Interviewer: The target is a stress-response A/B barrel domain-containing protein from Cerrena zonata, possibly a single domain of it: MTVKHIAFAKFKPTLDSDSKKETFERLKGLIETIHLVEGYTLGPPLKHPLARNQGWDIALLADFQDLETYNEYRQHETHLQMMKLLQGVTEDVLSYQIEVSPAPSKC

The starting nanobody, numbered sequentially rather than by an antibody scheme, is: QVQLVESGGGLVQAGGSLRLSCAASGRISSYRFMGWFRQAPGKEREFVAVVNLNIDATDYAHSVKGRFTISRDNAKNTVYLQMNSLKPEDTAVYYCAVLKSLTVPSEDDYWGQGTQVTVSS

A model of the two together, with the target as the first chain:
């Protein structure tokens, strides 16, 4: 069973646009360097008139081989750097994890 | 085109140290990672250590953390792997790599020919 980690964050209302852009660039560099992460998606909400982002500014989806790998990720120094970065620039974070069947093409 | 030249492998007793180096010739500015993988006989190639070329972040396999240190010399496009407190289970062919992604193979990735590290008990 693989683990999919799902996280959303809201920027502090006072954060300027350059700081928001820098935050995305830093998060991308950090998450892609963690070898435990099988794949990830990181981005801002869809820019569309009918999109319902409900105030969330950041979405991160990350895939892990199993629960043991996800638990190792939670203690990983680079993951802790990501959390410290977010604590400085966000007012809210929501995270959710699900177990899923492995993708057939992985082997 | 990029060529990778590895050196520093050899035979060492358990508890000893070795320093691997890998020099990249050619342009690597479009690449994200440079690092080390290893393959022991009868086993799959496994991740050892990496540096992110853009933000200077590093990562290590759990089995080597605290014993191995990756570093780089940006002026020479060279990475080093300092291997301390070596164990017989570290015996493998060590490959240098220059990669676009840690998890998605690319035809544009470059791999060295490998250097043998043998740790005797």
């Amino acid at each position: 069973m693989t683990v999919k980690h799902i996280a959303f964050a809201k920027f502090k209302p006072t954060l300027d646009s350059d700081s928001k852009k820098e935050t995305f660039e830093r998060l991308k560099g950090l998450i892609e360097t963690i070898h435990l992460v099988e794949g990830y998606t990181l981005g801002p909400p869809l820019k569309h008139p009918l999109a319902r982002n409900q105030g969330w500014d950041i979405a991160l989806l990350a895939d892990f081989q199993d629960l043991e790998t996800y638990n190792e990720y939670r203690q990983h120094e680079t993951h802790l750097q990501m959390m410290k970065l977010l604590q400085g620039v966000t007012e809210d974070v929501l995270s959710y994890q699900i177990e899923v069947s492995p993708a057939p093409s992985k082997c | 085109q990029v060529q990778l030249v590895e050196s520093g492998g050899g035979l060492v007793q358990a508890g000893g140290s070795l320093r691997l180096s890998c020099a990249a010739s050619g342009r690597i500015s479009s690449y994200r990672f440079m690092g080390w993988f290893r393959q022991a006989p009868g086993k799959e190639r496994e991740f050892v250590a990496v540096v992110n070329l853009n933000i200077d972040a590093t990562d290590y396999a759990h089995s080597v953390k605290g014993r191995f240190t990756i570093s780089r010399d940006n002026a020479k496009n060279t990475v080093y792997l300092q291997m301390n407190s070596l164990k017989p289970e570290d015996t493998a062919v060590y490959y240098c790599a220059v990669l676009k992604s840690l998890t998605v193979p690319s035809e544009d990735d470059y791999w060295g020919q490998g250097t043998q590290v043998t740790v005797s008990s």

Where do they meet?

Designer: Around target residues 25 to 40, where a helix leads through a loop into a strand. The binder's F33 in CDR1, N52 and A57 in CDR2, and L102 in CDR3 surround target T33, while binder D59 reaches target H35 and H76. All structures and binding outcomes here are computed, not measured.

Interviewer: What does I55D/D59L do to the binder?

Designer: Computed binding drops sharply, and no reliable pose emerges. Position 55 puts a charge where isoleucine rested against target G29 and L30, while leucine cannot supply D59's hydrogen bonds to the target histidines. Either could be responsible.

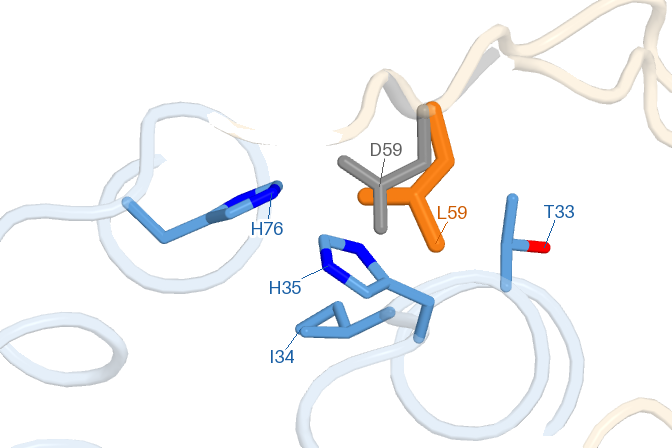
D59L overlaid on the parent's pose, with the old side chain gray, the new one orange, and target T33, H35 and H76 blue. The close-ups each come from a single predicted structure, whose polar contacts are dashed; the text follows the consensus of the predictions, so the two can differ.

Interviewer: And N52H/I55Y?

Designer: It is predicted to bind much worse, with no dependable placement. Binder N52 hydrogen-bonds to target T33 and the G29 backbone, and rings may be too bulky so near the helix.

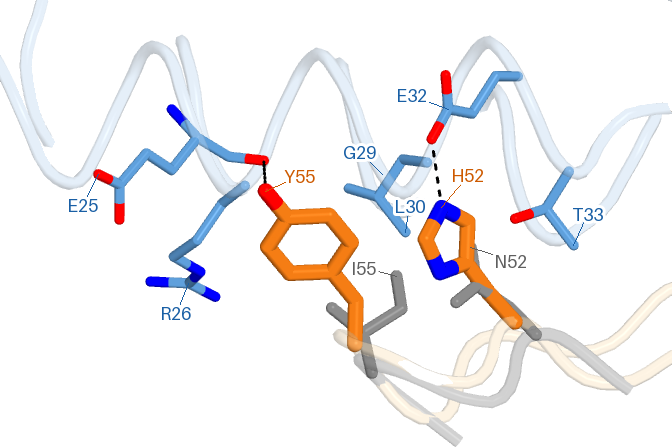
N52H/I55Y beside target G29, L30 and T33.

Interviewer: How about I55A/A57L/D59H?

Designer: The modelled interaction gets far weaker, and the pose is uncertain. Shrinking 55, enlarging 57 against target T33 and removing the charge at 59 could each disturb CDR2's fit.

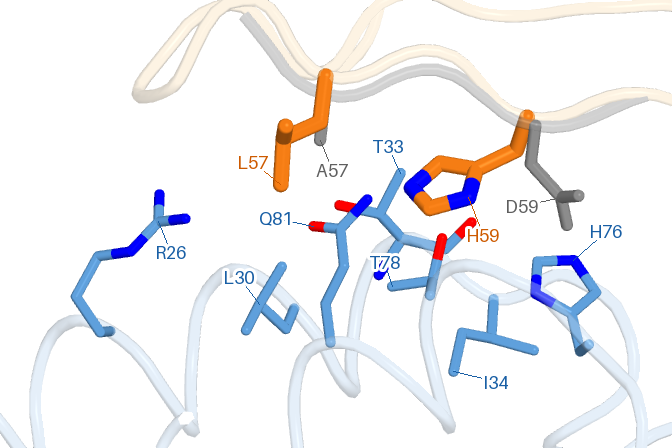
A57L/D59H on the parent's pose, near target L30, T33 and H76.

Interviewer: What happens with N52Q/L102E/T103Y?

Designer: This candidate is far inferior by the score and cannot be placed reliably. Possibly glutamine overshoots N52's partners, or glutamate is unsuited to leucine's spot against target T33 and H35.

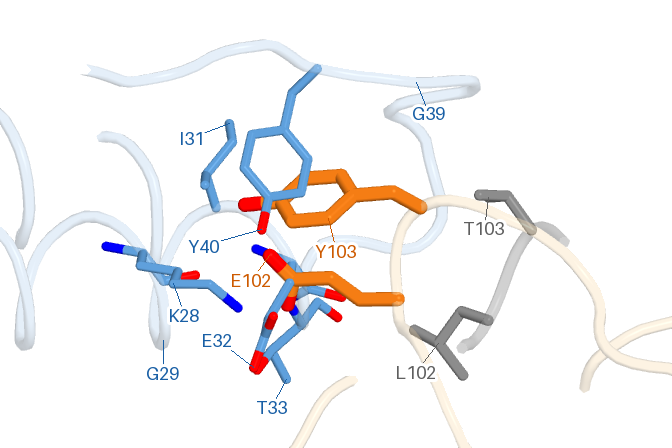
L102E/T103Y on the parent's pose, near target E32, T33 and Y40.

Interviewer: And V50Q/D59N/L102S?

Designer: Computed binding falls steeply, leaving no trustworthy pose. Asparagine keeps D59's shape without its charge, but two hydrophobic side chains also turn polar, so the cause is unresolved.

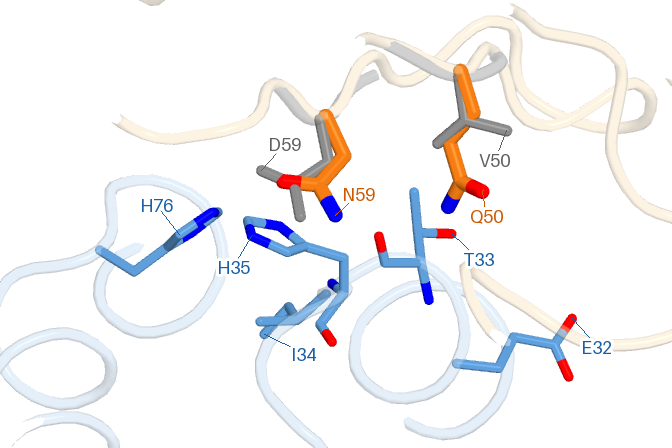
V50Q/D59N on the parent's pose, near target T33, H35 and H76.

Interviewer: What about T103R?

Designer: It is predicted to bind better and becomes the parent sequence. Threonine hydrogen-bonded to the backbone of target E38; arginine instead reaches the backbone of target I31, E32, I34 and V37. Its long, donor-rich side chain plausibly suits the carbonyls exposed where the helix ends. Binder T58 also gains a backbone hydrogen bond to target T78, though binder L102 leaves target H35.

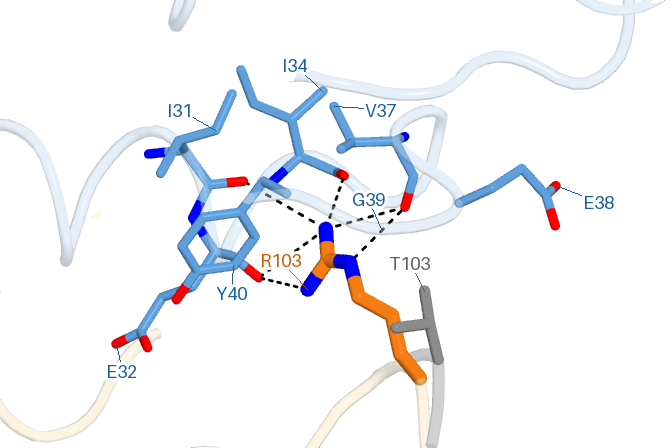
T103R with target I31, E32, I34, V37 and E38.

Interviewer: How does N52T/T58L fare on that parent?

Designer: Much worse by the score, with no settled pose. Threonine may not reach N52's partners. Binder T58 bonded through its backbone, so that contact says little about leucine there.

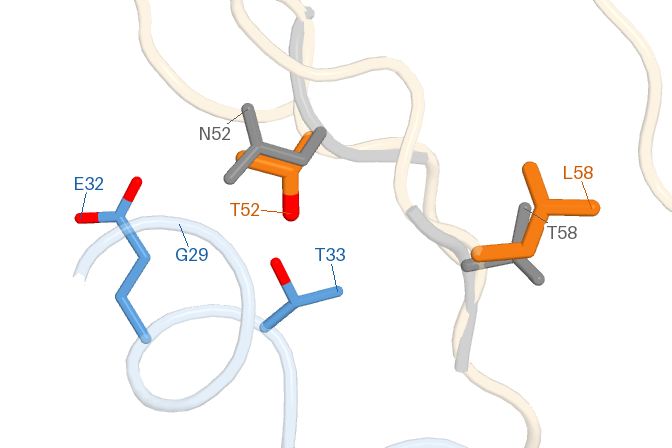
N52T/T58L on the parent's pose, with target G29, E32 and T33.

Interviewer: And I55V/E107P?

Designer: The modelled interaction gets stronger, and both edits are kept. The contacts don't explain why: valine still touches target G29 but loses L30, binder R103 loses its bond to target I31, and position 107 has no persistent contact before or after. Proline might stiffen CDR3, but neither edit is isolated.

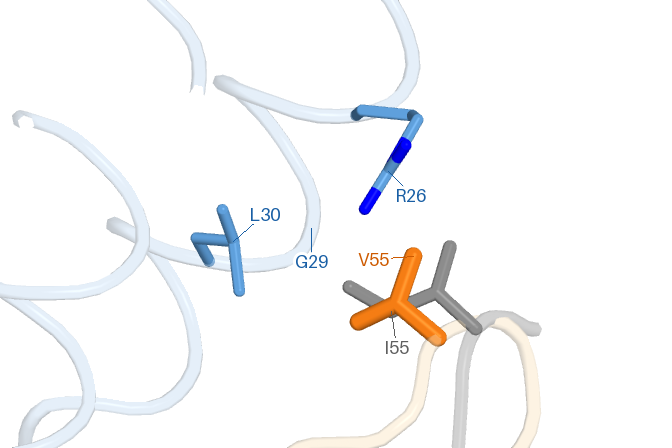
I55V beside target R26, G29 and L30.

Interviewer: What does R32N/L102H/R103N do?

Designer: Computed binding goes down. Histidine adds a hydrogen bond to the target's T33 backbone, but position 32 loses its salt bridge to target E32, and of arginine's backbone bonds at 103, asparagine retains only that to target V37. The shorter reach may matter.

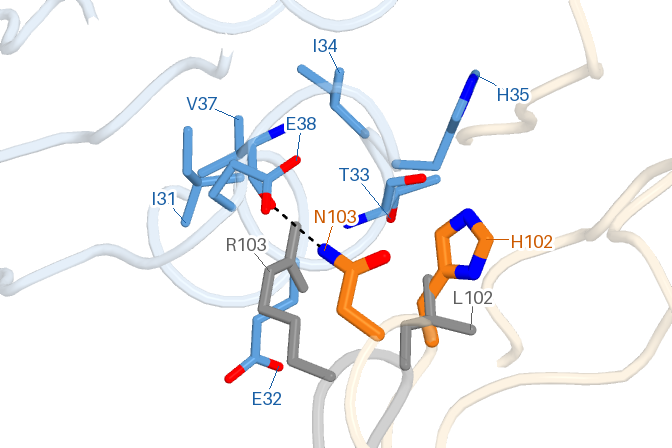
L102H/R103N with target E32, T33, H35 and V37.

Interviewer: And V55M/D56E/L102K?

Designer: It is predicted to bind far worse. Methionine spreads across target R26, G29 and L30, and lysine bonds to the target's T33 backbone. However, binder N52 loses its bond to target E32 and its packing against T33, which may outweigh the additions.

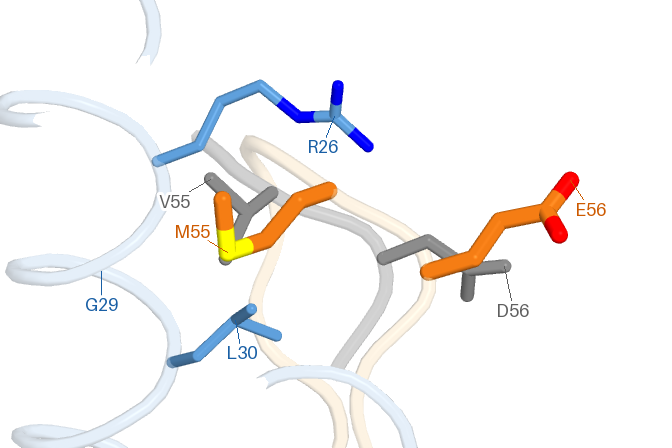
V55M/D56E near target R26, G29 and L30.

Interviewer: How about N52E/A57V/R103Q?

Designer: The modelled interaction weakens greatly, without a credible pose. Glutamate brings negative charge near target E32, valine may crowd target T33, and glutamine probably cannot span arginine's backbone partners.

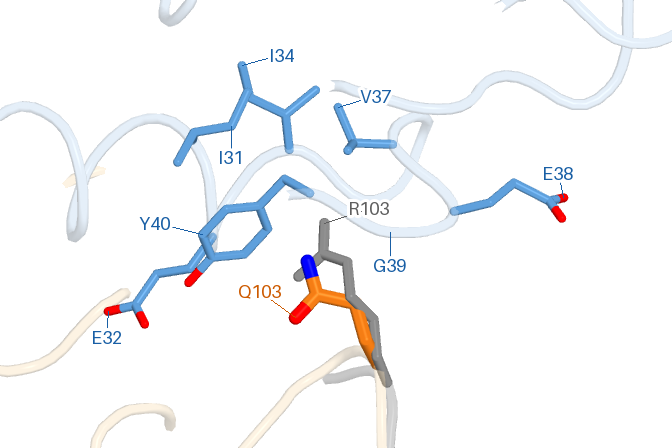
R103Q on the parent's pose, near target E32, I34 and V37.

Interviewer: What about N52L alone?

Designer: Computed binding plunges, and the placement becomes unreliable. Leucine is about asparagine's size, but its side chain cannot hydrogen-bond to target G29, E32 or T33. This single edit suggests that the polar amide matters.

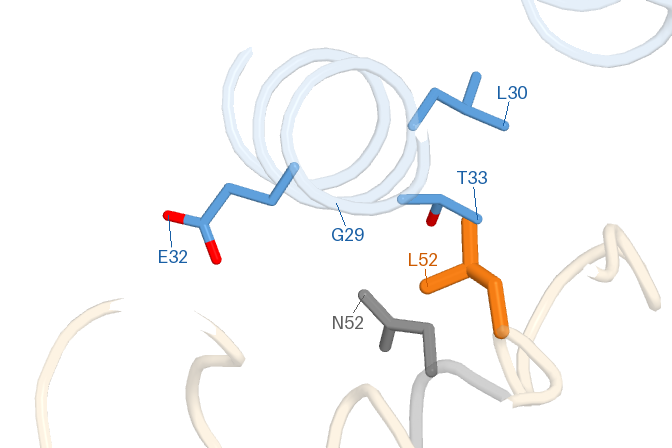
N52L with target G29, E32 and T33.

Interviewer: And N52L/V55I/L102F?

Designer: It is far inferior by the score. Leucine lies against target G29 and L30, and phenylalanine against target T33 and H35. The hydrogen bonds from 52 are gone, though, and binder A57 shifts off target T33. New packing apparently cannot compensate.

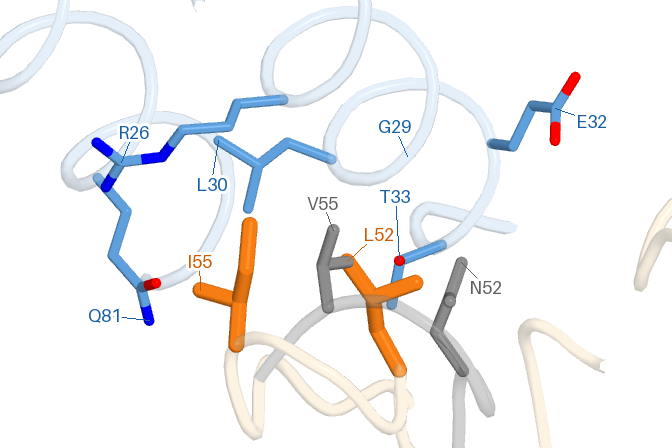
N52L/V55I near target R26, G29, L30 and T33.

Interviewer: What comes of R32N/A57T/L102H?

Designer: It is predicted to bind much worse, with no clear pose. R32N/L102H cost less when accompanied by R103N, which casts suspicion on a branched residue at 57 crowding target T33, without proving it.

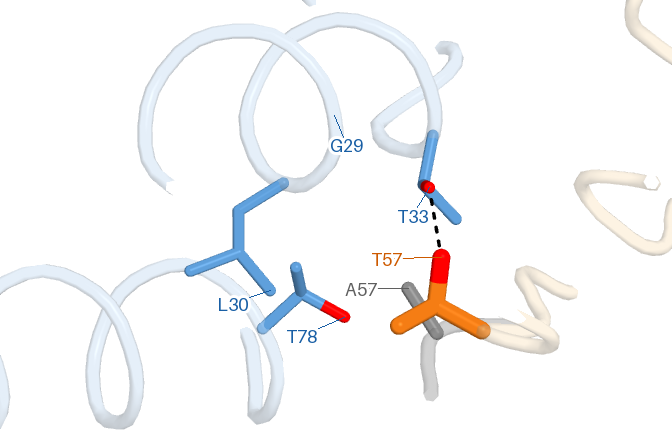
A57T with target L30, T33 and T78.

Interviewer: And Y31H/F33L/N54R?

Designer: Computed binding goes up, and all three join the parent sequence. Leucine keeps phenylalanine's contact with target T33 but not E32, while H31 and R54 only graze target E25. Binder V55, L102 and R103 regain packing on target L30, H35 and E38, respectively. Binder R32 loses both its salt bridge to target E32 and its proximity to the like-charged target K28. The interface may settle more comfortably, but no single edit can be credited.

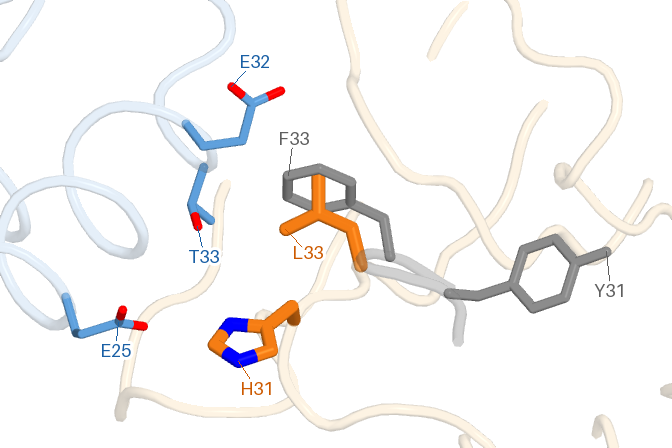
Y31H/F33L with target E25, E32 and T33.

Interviewer: What does L33D/D59G do?

Designer: The modelled interaction becomes much weaker, and no pose is convincing. Aspartate puts a charge at a hydrophobic contact with target T33, and glycine removes the side chain that engaged target H35 and H76. Both are plausible costs.

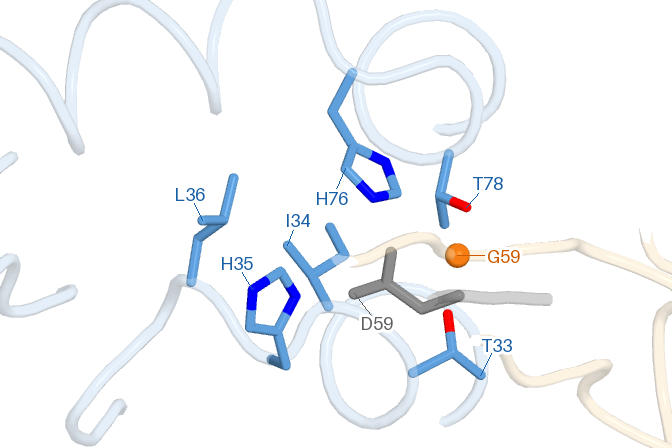
D59G near target T33, H35 and H76.

Interviewer: And L33I/V50L/N52Q?

Designer: By the score it is far inferior, with an unresolved pose. These edits are chemically conservative, but all border target T33, suggesting that exact shape matters there.

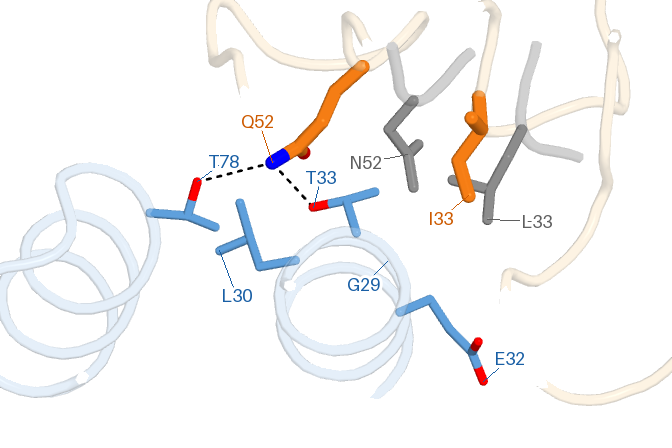
L33I/N52Q beside target G29, E32 and T33.

Interviewer: How does D56H/A57T fare?

Designer: Computed binding goes down a long way. Threonine hydrogen-bonds to target T33 and touches target L30 and T78, but position 56 loses its backbone bond to target Q81, and binder L33 comes off target T33. Extra bulk may displace its neighbours.

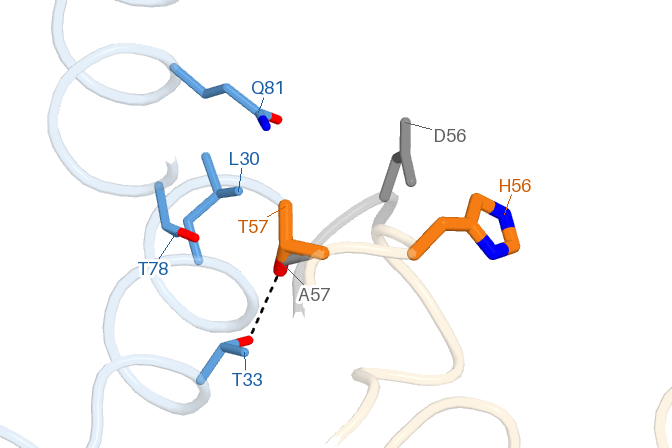
D56H/A57T with target L30, T33, T78 and Q81.

Interviewer: And A57H/R103W?

Designer: This candidate is predicted to bind far worse. Histidine bonds to target T78, and tryptophan to the backbone of target H35 and V37. But arginine's bonds to target I31, E32 and I34 disappear, along with its E32 salt bridge, and binder L33 and V55 lose packing. Either edit could drive the loss.

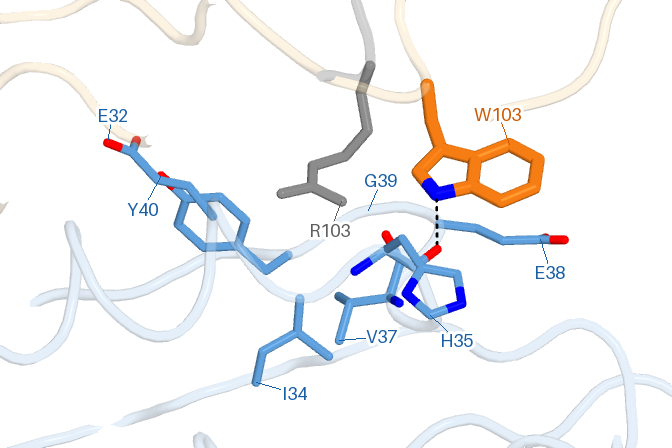
R103W with target E32, H35, V37 and E38.

Interviewer: Which design comes out best overall?

Designer: The one carrying Y31H/F33L/N54R/I55V/T103R/E107P. It is predicted to bind far better than the start, with moderate confidence in its interface: QVQLVESGGGLVQAGGSLRLSCAASGRISSHRLMGWFRQAPGKEREFVAVVNLRVDATDYAHSVKGRFTISRDNAKNTVYLQMNSLKPEDTAVYYCAVLKSLRVPSPDDYWGQGTQVTVSS

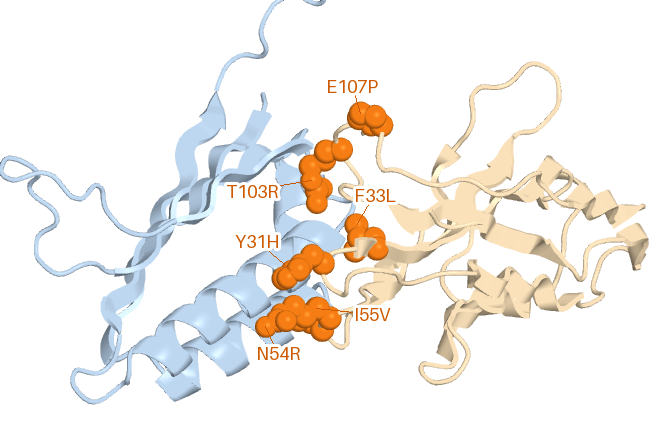
The final complex, with the target pale blue, the binder pale orange and the side chains that differ from the start as orange spheres.

Interviewer: So what does this target want from a binder?

Designer: The predictions favor hydrogen bonds around a snug patch on target T33. The clearest evidence, from single edits, supports arginine at binder 103, reaching the backbone at the helix end, and asparagine at 52, bonding to target G29 and T33. Aspartate at 59 appears to suit target H35 and H76, though it is never changed alone.

Between these, the predictions favor modest hydrophobic side chains on the binder: leucine at 33 and 102, valine at 55 and alanine at 57, with the unedited F47 against target H35. Those preferences rest on combined edits and are less certain. The predictions argue against replacing N52, D59 or R103, enlarging 57, or putting charges into the hydrophobic patch. Added contacts do not seem to pay when they displace the ones around target T33.